# Shaping a nanobody against a stress-response A/B barrel protein

The target is a stress-response A/B barrel domain-containing protein from Bacillota.

Target sequence: MVKHVVCMKFKDRGEAPKIAQMLRSLVGKVPTLLSMEVGLDYMQSQRSYDLVLIATYASREALDAYSVHPEHKKVQEYIHGVREAVVAVDYEY

Starting nanobody, numbered sequentially along the chain: QVQLQESGGGLVQPGGSLRLSCAASGRTSSIYVMSWFRQAPGKEREFVAVASWRSDSTFYADSVQGRFTVSRDDAKNTVYLQMNSLKPEDTAVYYCAITALVTEDRFELYWGQGTQVTVSA

Modelled complex:
Amino acid sequence: MVKHVVCMKFKDRGEAPKIAQMLRSLVGKVPTLLSMEVGLDYMQSQRSYDLVLIATYASREALDAYSVHPEHKKVQEYIHGVREAVVAVDYEY
Amino acid sequence: QVQLQESGGGLVQPGGSLRLSCAASGRTSSIYVMSWFRQAPGKEREFVAVASWRSDSTFYADSVQGRFTVSRDDAKNTVYLQMNSLKPEDTAVYYCAITALVTEDRFELYWGQGTQVTVSA
């Protein structure tokens, strides 16, 4: 199993609810996305990001299939235009 | 609150076929994805196949591509795994799993209890 954890900071944090909805919409459209939690940050401190994605995939190959999937690419293109920063950790478990 | 029941496992000779079923009951409207995993003795659980409930999309592990086919019956909330050209290496406990909506922001993976498939001469 692979855990994919991504934190995003947007140029305008008001984008975060829309991005969360776009990410939620991928469940079922991209079959290799086996679990997902999206959280919006409430702390808003100097070190805070705006949104976290926590997702699970069956394998490294399954995460790769998700990454290139047309539906994910549409969401990724929108995010690219509005993001200020992104950090990620991917691990097997 | 979804219950999963796998069935259709058994003993088969190499080259043979089996059809596994996974029936979901309870809060089945929350189901988005159904998948198959397997675990051979002494090995980690590995992915086999997945079918989406939201689209016609499927995805297979390389080791089963072309031999195994997932299908579903939406009216029965059941997914099938048709296994053809079975090999001794396919011997394992096969698990059904579902991806279900828990809250607006969370989808979780739930596991069945498994069904044994044995491929031997």

All structures and binding effects here are computed, so they are plausible estimates rather than measurements.

## CDR2 and the ends of CDR3

The Thr58→Trp/Phe59→His/Thr99→Asn design is predicted to bind far less tightly than the starting nanobody, which remains the working design. Originally, Thr58 grazes target Pro31, Phe59 rests against target Thr32, Ala62 and Ala65, and Thr99 hydrogen-bonds to the backbone of target Leu34. The variant has no reliable predicted placement, and no single substitution can be blamed.

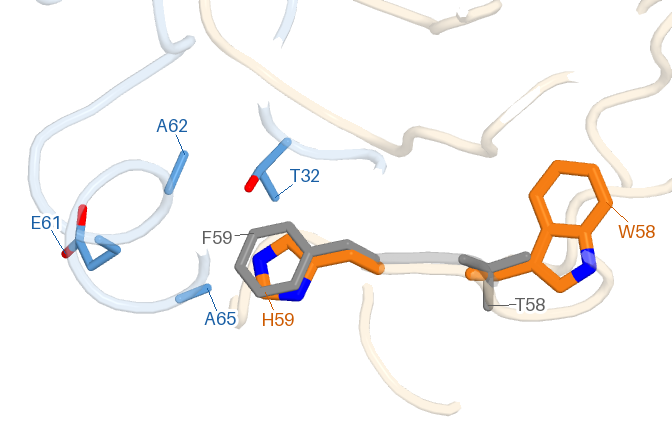
Phe59→His and Thr58→Trp are overlaid on the earlier pose near target Thr32, Ala62 and Ala65, with old side chains gray, new ones orange and target residues blue. The close-ups each come from a single predicted structure, whose polar contacts are dashed; only those that persist from model to model count as bonds in the text.

For Ser55→Ile/Leu109→Phe, predicted binding is lower, so neither is kept. Phe109 makes fuller contact with target Met1 and Leu34, and Ile55 meets target Lys29. However, target Gly28 loses its hydrogen bond from binder Ser55 and its contact with binder Arg54, which may outweigh the added packing.

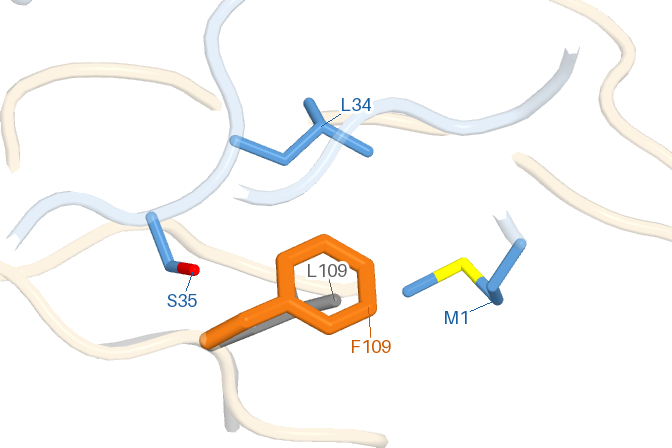
Leu109→Phe is shown beside target Met1, Leu34 and Ser35.

## Around target Arg24 and Val38

Asp105→Asn raises predicted affinity and joins the working design. This CDR3 position gives up a salt bridge to target Arg24, but keeps its backbone hydrogen bond with target Val38 and now packs against that residue. Binder Phe107 also gains contact with the arginine. Exposed salt bridges compete with water, so trading one for packing can plausibly pay off.

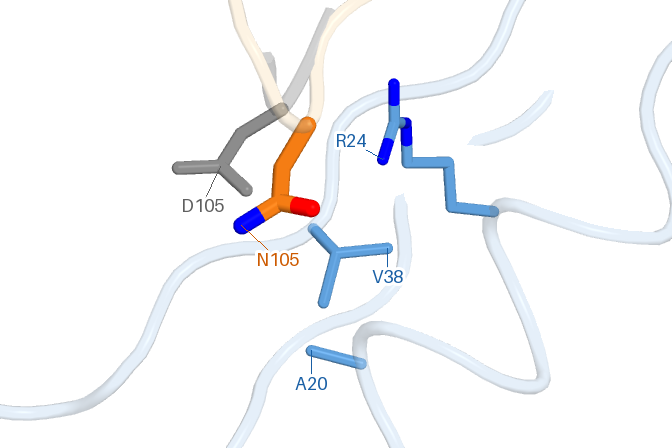
Asp105→Asn is shown with target Ala20, Arg24 and Val38.

Against the target, Glu104→Arg is expected to perform on a par with the working design, and Glu104 stays. Both residues hydrogen-bond to target Arg24 through their backbone, which may explain why reversing the charge matters so little.

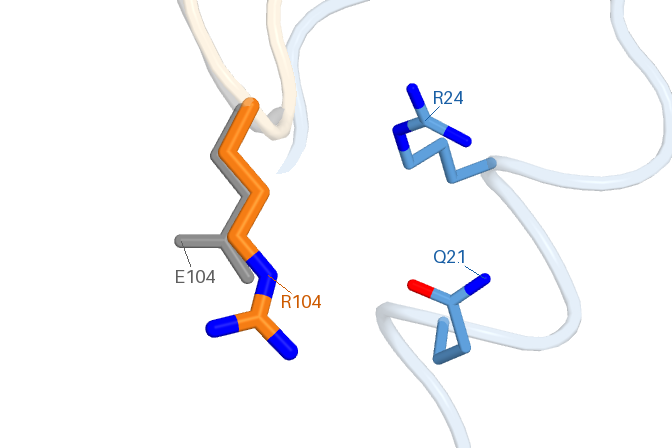
Glu104→Arg is shown near target Gln21 and Arg24.

With Ser52→Thr/Asn105→Ala, the modelled hold is looser, and the pair is dropped. In CDR2, Thr52 touches target Gly28 and Pro31 but lacks serine's hydrogen bond to the Gly28 backbone. Ala105 keeps the backbone bond to target Val38 without the packing, and binder Phe107 loses its packing against target Met36. Either substitution could be responsible.

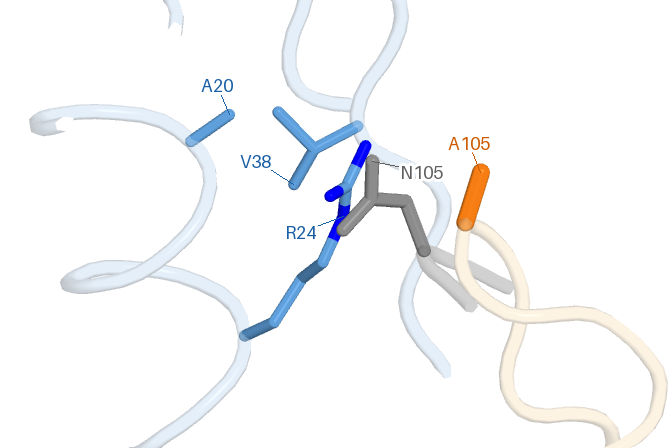
Asn105→Ala is shown with target Ala20, Arg24 and Val38.

## The target's Gly28 loop and neighboring strand

The Ser55→Thr/Ser57→Glu variant is predicted to bind more tightly and becomes the working design. Thr55 gives up the hydrogen bond to target Gly28, while the longer Glu57 stays against target Pro31 and reaches target His69 with a new hydrogen bond. Binder Val33 and Phe59 gain contacts with target Pro31 and Glu61 respectively, though Phe107 slips off target Arg24. The histidine bond is a plausible source of the gain, but the two substitutions arrive together.

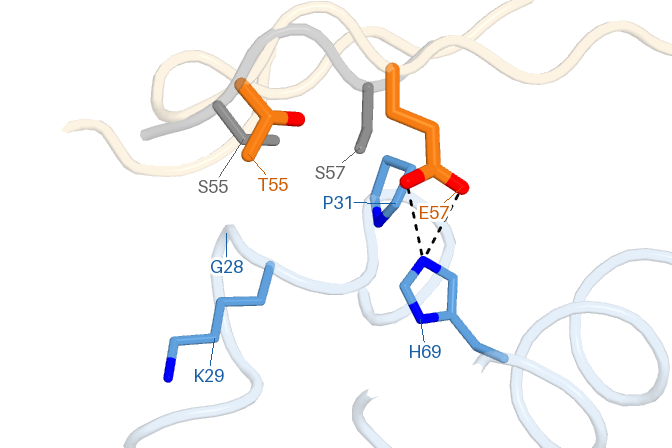
Ser57→Glu and Ser55→Thr are shown with target Gly28, Lys29, Pro31 and His69.

For Ser52→Tyr/Glu104→Ile/Phe107→Thr, computed binding is much lower, and the working design stands. No dependable pose emerges, so only the old contacts offer clues. Tyrosine may be too bulky where Ser52 meets target Gly28, isoleucine cannot keep the salt bridge Glu104 now makes with target Arg24, and threonine offers target Val27 and Met36 much less surface than a ring.

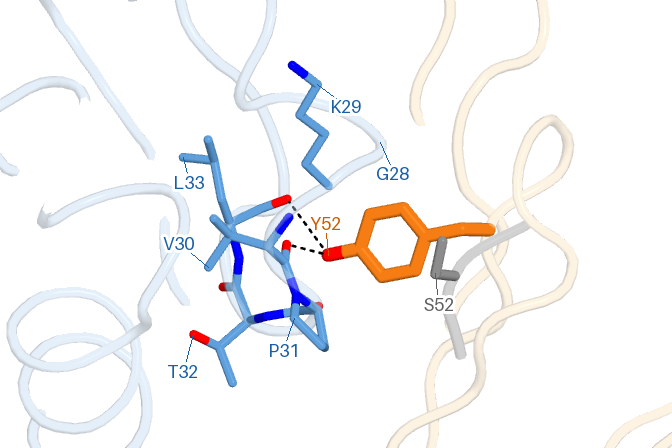
Ser52→Tyr is shown beside the target loop from Gly28 to Leu33.

Arg106→Glu sends predicted affinity sharply down and is discarded. In CDR3, Arg106 lies against Glu37 on the target strand. A glutamate there brings two negative charges close together, making repulsion the likely cause.

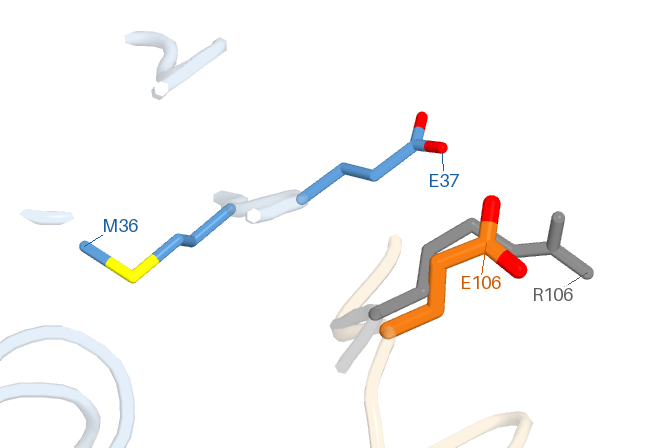
Arg106→Glu is shown next to target Met36 and Glu37.

## Around target Pro31

The Val33→Asn/Glu57→Ser form is expected to perform worse than the working design and is set aside. In CDR1, Asn33 adds hydrogen bonds to the backbone of target Pro31 and Leu33, and binder Phe107 regains target Arg24. But the short Ser57 no longer reaches target His69, and binder Phe59 loses target Glu61.

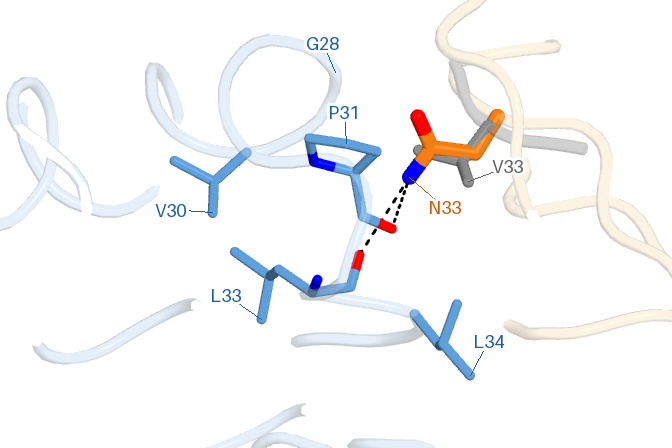
Val33→Asn is shown with target Gly28, Val30, Pro31, Leu33 and Leu34.

With Val33→Asn/Trp53→Leu/Leu101→Gln, the modelled hold is tighter, and all three carry forward. Asn33 makes the same backbone bonds, this time with Glu57 in place. Phe107 again gains target Arg24 and Phe59 loses target Glu61, while Glu104 loses its backbone bond to that arginine. The comparison suggests that removing Glu57 hurt the previous design. Still, positions 53 and 101 could contribute in ways contacts do not explain, since neither steadily touches the target before or after.

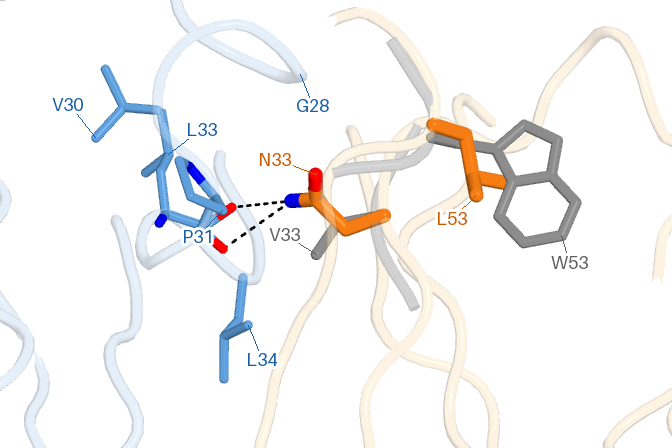
Val33→Asn and Trp53→Leu are shown with target Gly28, Pro31 and Leu33.

The Val50→Thr variant is predicted to bind about as well as the working design, so Val50 stays. This CDR2 threonine hydrogen-bonds to the backbone of target Pro31 and touches target Thr32, but binder Asn33 loses its own bond to the proline. One bond apparently just replaces another.

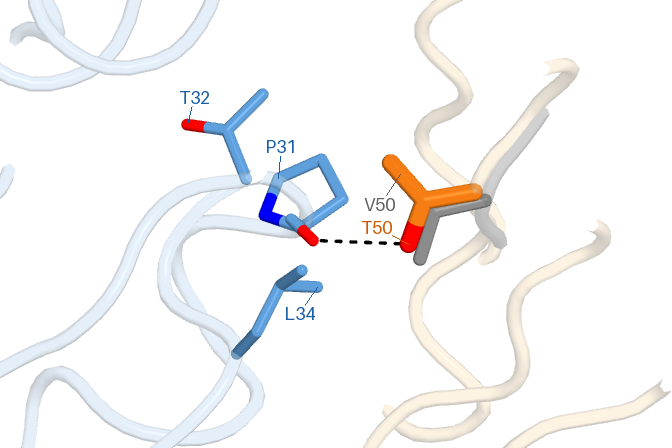
Val50→Thr is shown beside target Pro31, Thr32 and Leu34.

## The aromatic contacts of CDR2 and CDR3

For Val50→Lys/Arg106→Ser/Phe107→Val, predicted binding is far lower, and none is kept. The variant cannot be placed with confidence. It puts a charge where valine met target Pro31, removes the arginine beside target Glu37, and shrinks the side chain covering target Arg24, Val27 and Met36. Any of these could hurt.

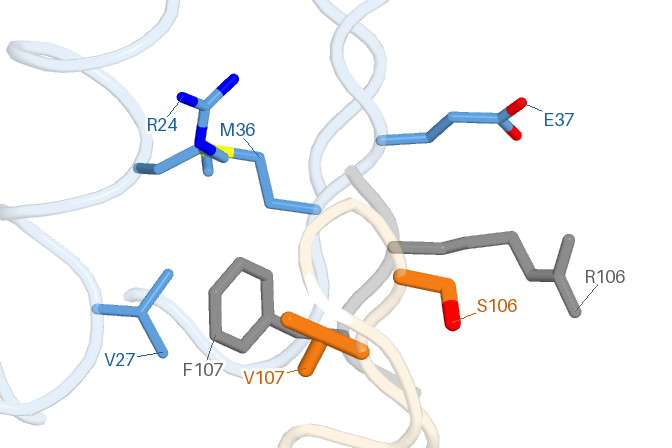
Phe107→Val and Arg106→Ser are overlaid on the earlier pose near target Arg24, Val27, Met36 and Glu37.

Glu57→Phe/Phe59→Trp brings a steep fall in computed affinity and is left behind. Phe57 touches target Pro31 and His69 but cannot make glutamate's hydrogen bond. Trp59 keeps target Thr32 and Ala65 while losing Ala62, suggesting that the larger ring fits this patch less well.

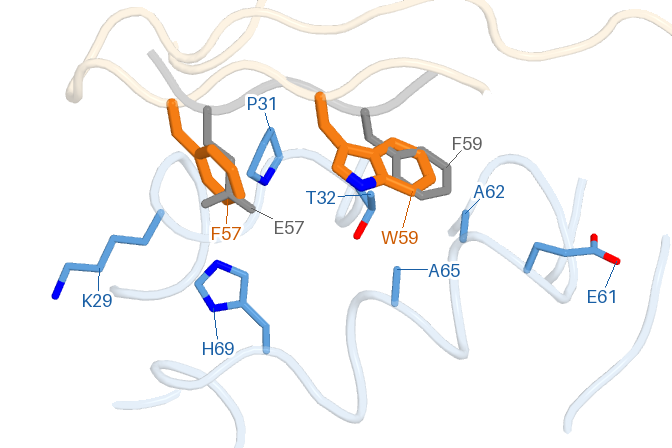
Phe59→Trp and Glu57→Phe are shown with target Pro31, Thr32, Ala62, Ala65 and His69.

Against the target, Thr99→Ser/Phe107→Asn is expected to perform far worse, leaving the working design unchanged. Ser99 keeps the hydrogen bond to target Leu34 but, lacking threonine's methyl group, loses the packing. Asn107 adds hydrogen bonds to the backbone of target Leu34 and Met36, yet stops packing against target Arg24 and Met36. Binder Tyr32 and Asn33 lose some contact too. The extra polar bonds seem a poor exchange for nonpolar coverage.

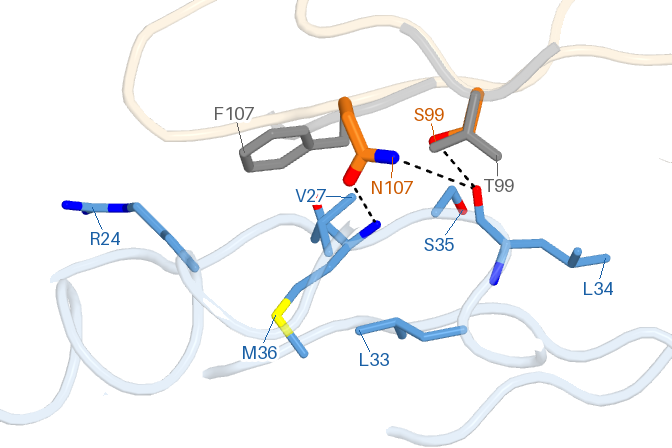
Phe107→Asn and Thr99→Ser are shown with target Arg24, Val27, Leu34, Ser35 and Met36.

With Tyr32→Phe/Thr55→Lys/Phe107→Tyr, the modelled hold is looser, and the set is not adopted. Phe32 preserves the CDR1 contacts with target Val27 and Gly28, and Lys55 gains a salt bridge to target Glu71. However, Tyr107 loses packing against target Met36, as does Asn33 against target Pro31. The added hydroxyl may suit position 107 poorly, though its effect is not isolated.

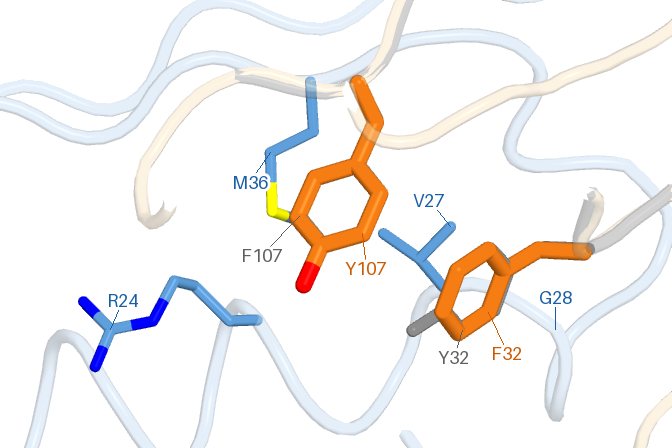
Phe107→Tyr and Tyr32→Phe are shown with target Arg24, Val27, Gly28 and Met36.

The Phe59→Ser variant is predicted to bind less tightly, so Phe59 stays. Where the ring spans target Thr32, Ala62 and Ala65, serine only brushes the threonine, and binder Asn33 also loses packing against target Pro31. Serine is probably too small and polar to cover this patch.

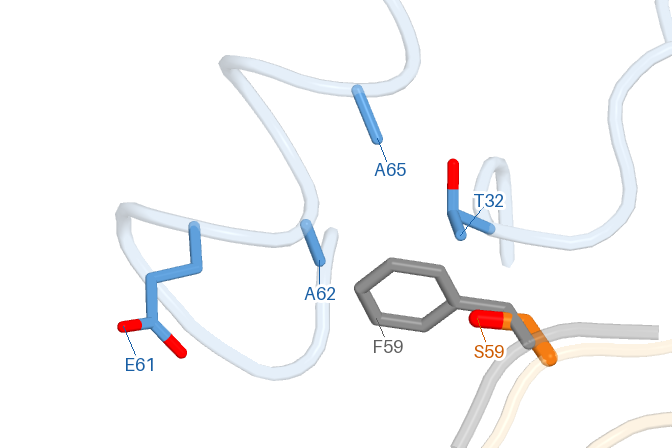
Phe59→Ser is shown near target Thr32, Glu61, Ala62 and Ala65.

## The whole interface

The best design carries Val33→Asn/Trp53→Leu/Ser55→Thr/Ser57→Glu/Leu101→Gln/Asp105→Asn. It is predicted to bind far better than the starting nanobody, with a confidently modelled interface.

Final sequence: QVQLQESGGGLVQPGGSLRLSCAASGRTSSIYNMSWFRQAPGKEREFVAVASLRTDETFYADSVQGRFTVSRDDAKNTVYLQMNSLKPEDTAVYYCAITAQVTENRFELYWGQGTQVTVSA

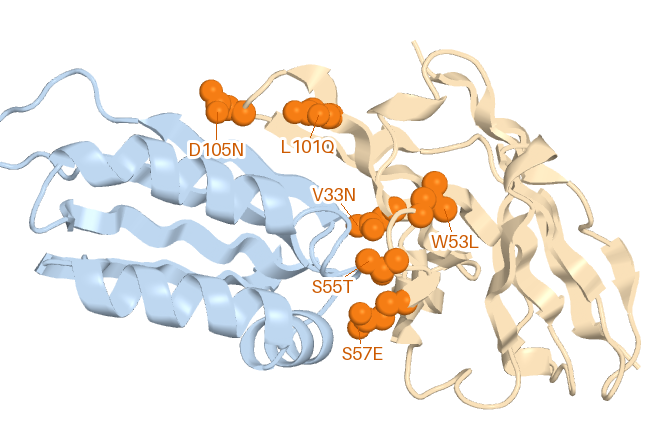
The final complex shows the target in pale blue and the binder in pale orange, with side chains that differ from the start as orange spheres.

The predictions favor a binder that covers two largely nonpolar patches with phenylalanine: Phe107 over target Val27 and Met36, and Phe59 over target Thr32, Ala62 and Ala65. Every design replacing either ring fares worse, although only Phe59 is tested alone. Along the target strand, they favor CDR3 backbone pairing with target Met36 and Val38, a neutral Asn105, Thr99 against target Leu34, and Arg106 beside target Glu37.

Around the target's loops, the favored design uses well-placed polar groups: Asn33 and a small Ser52 bond to the target backbone, while Glu57 reaches target His69. Binder position 104 tolerates arginine, and position 50 tolerates threonine. The predictions argue against a negative charge at 106, a small polar residue at 59, and new hydrogen bonds that come at the cost of the packing around 107.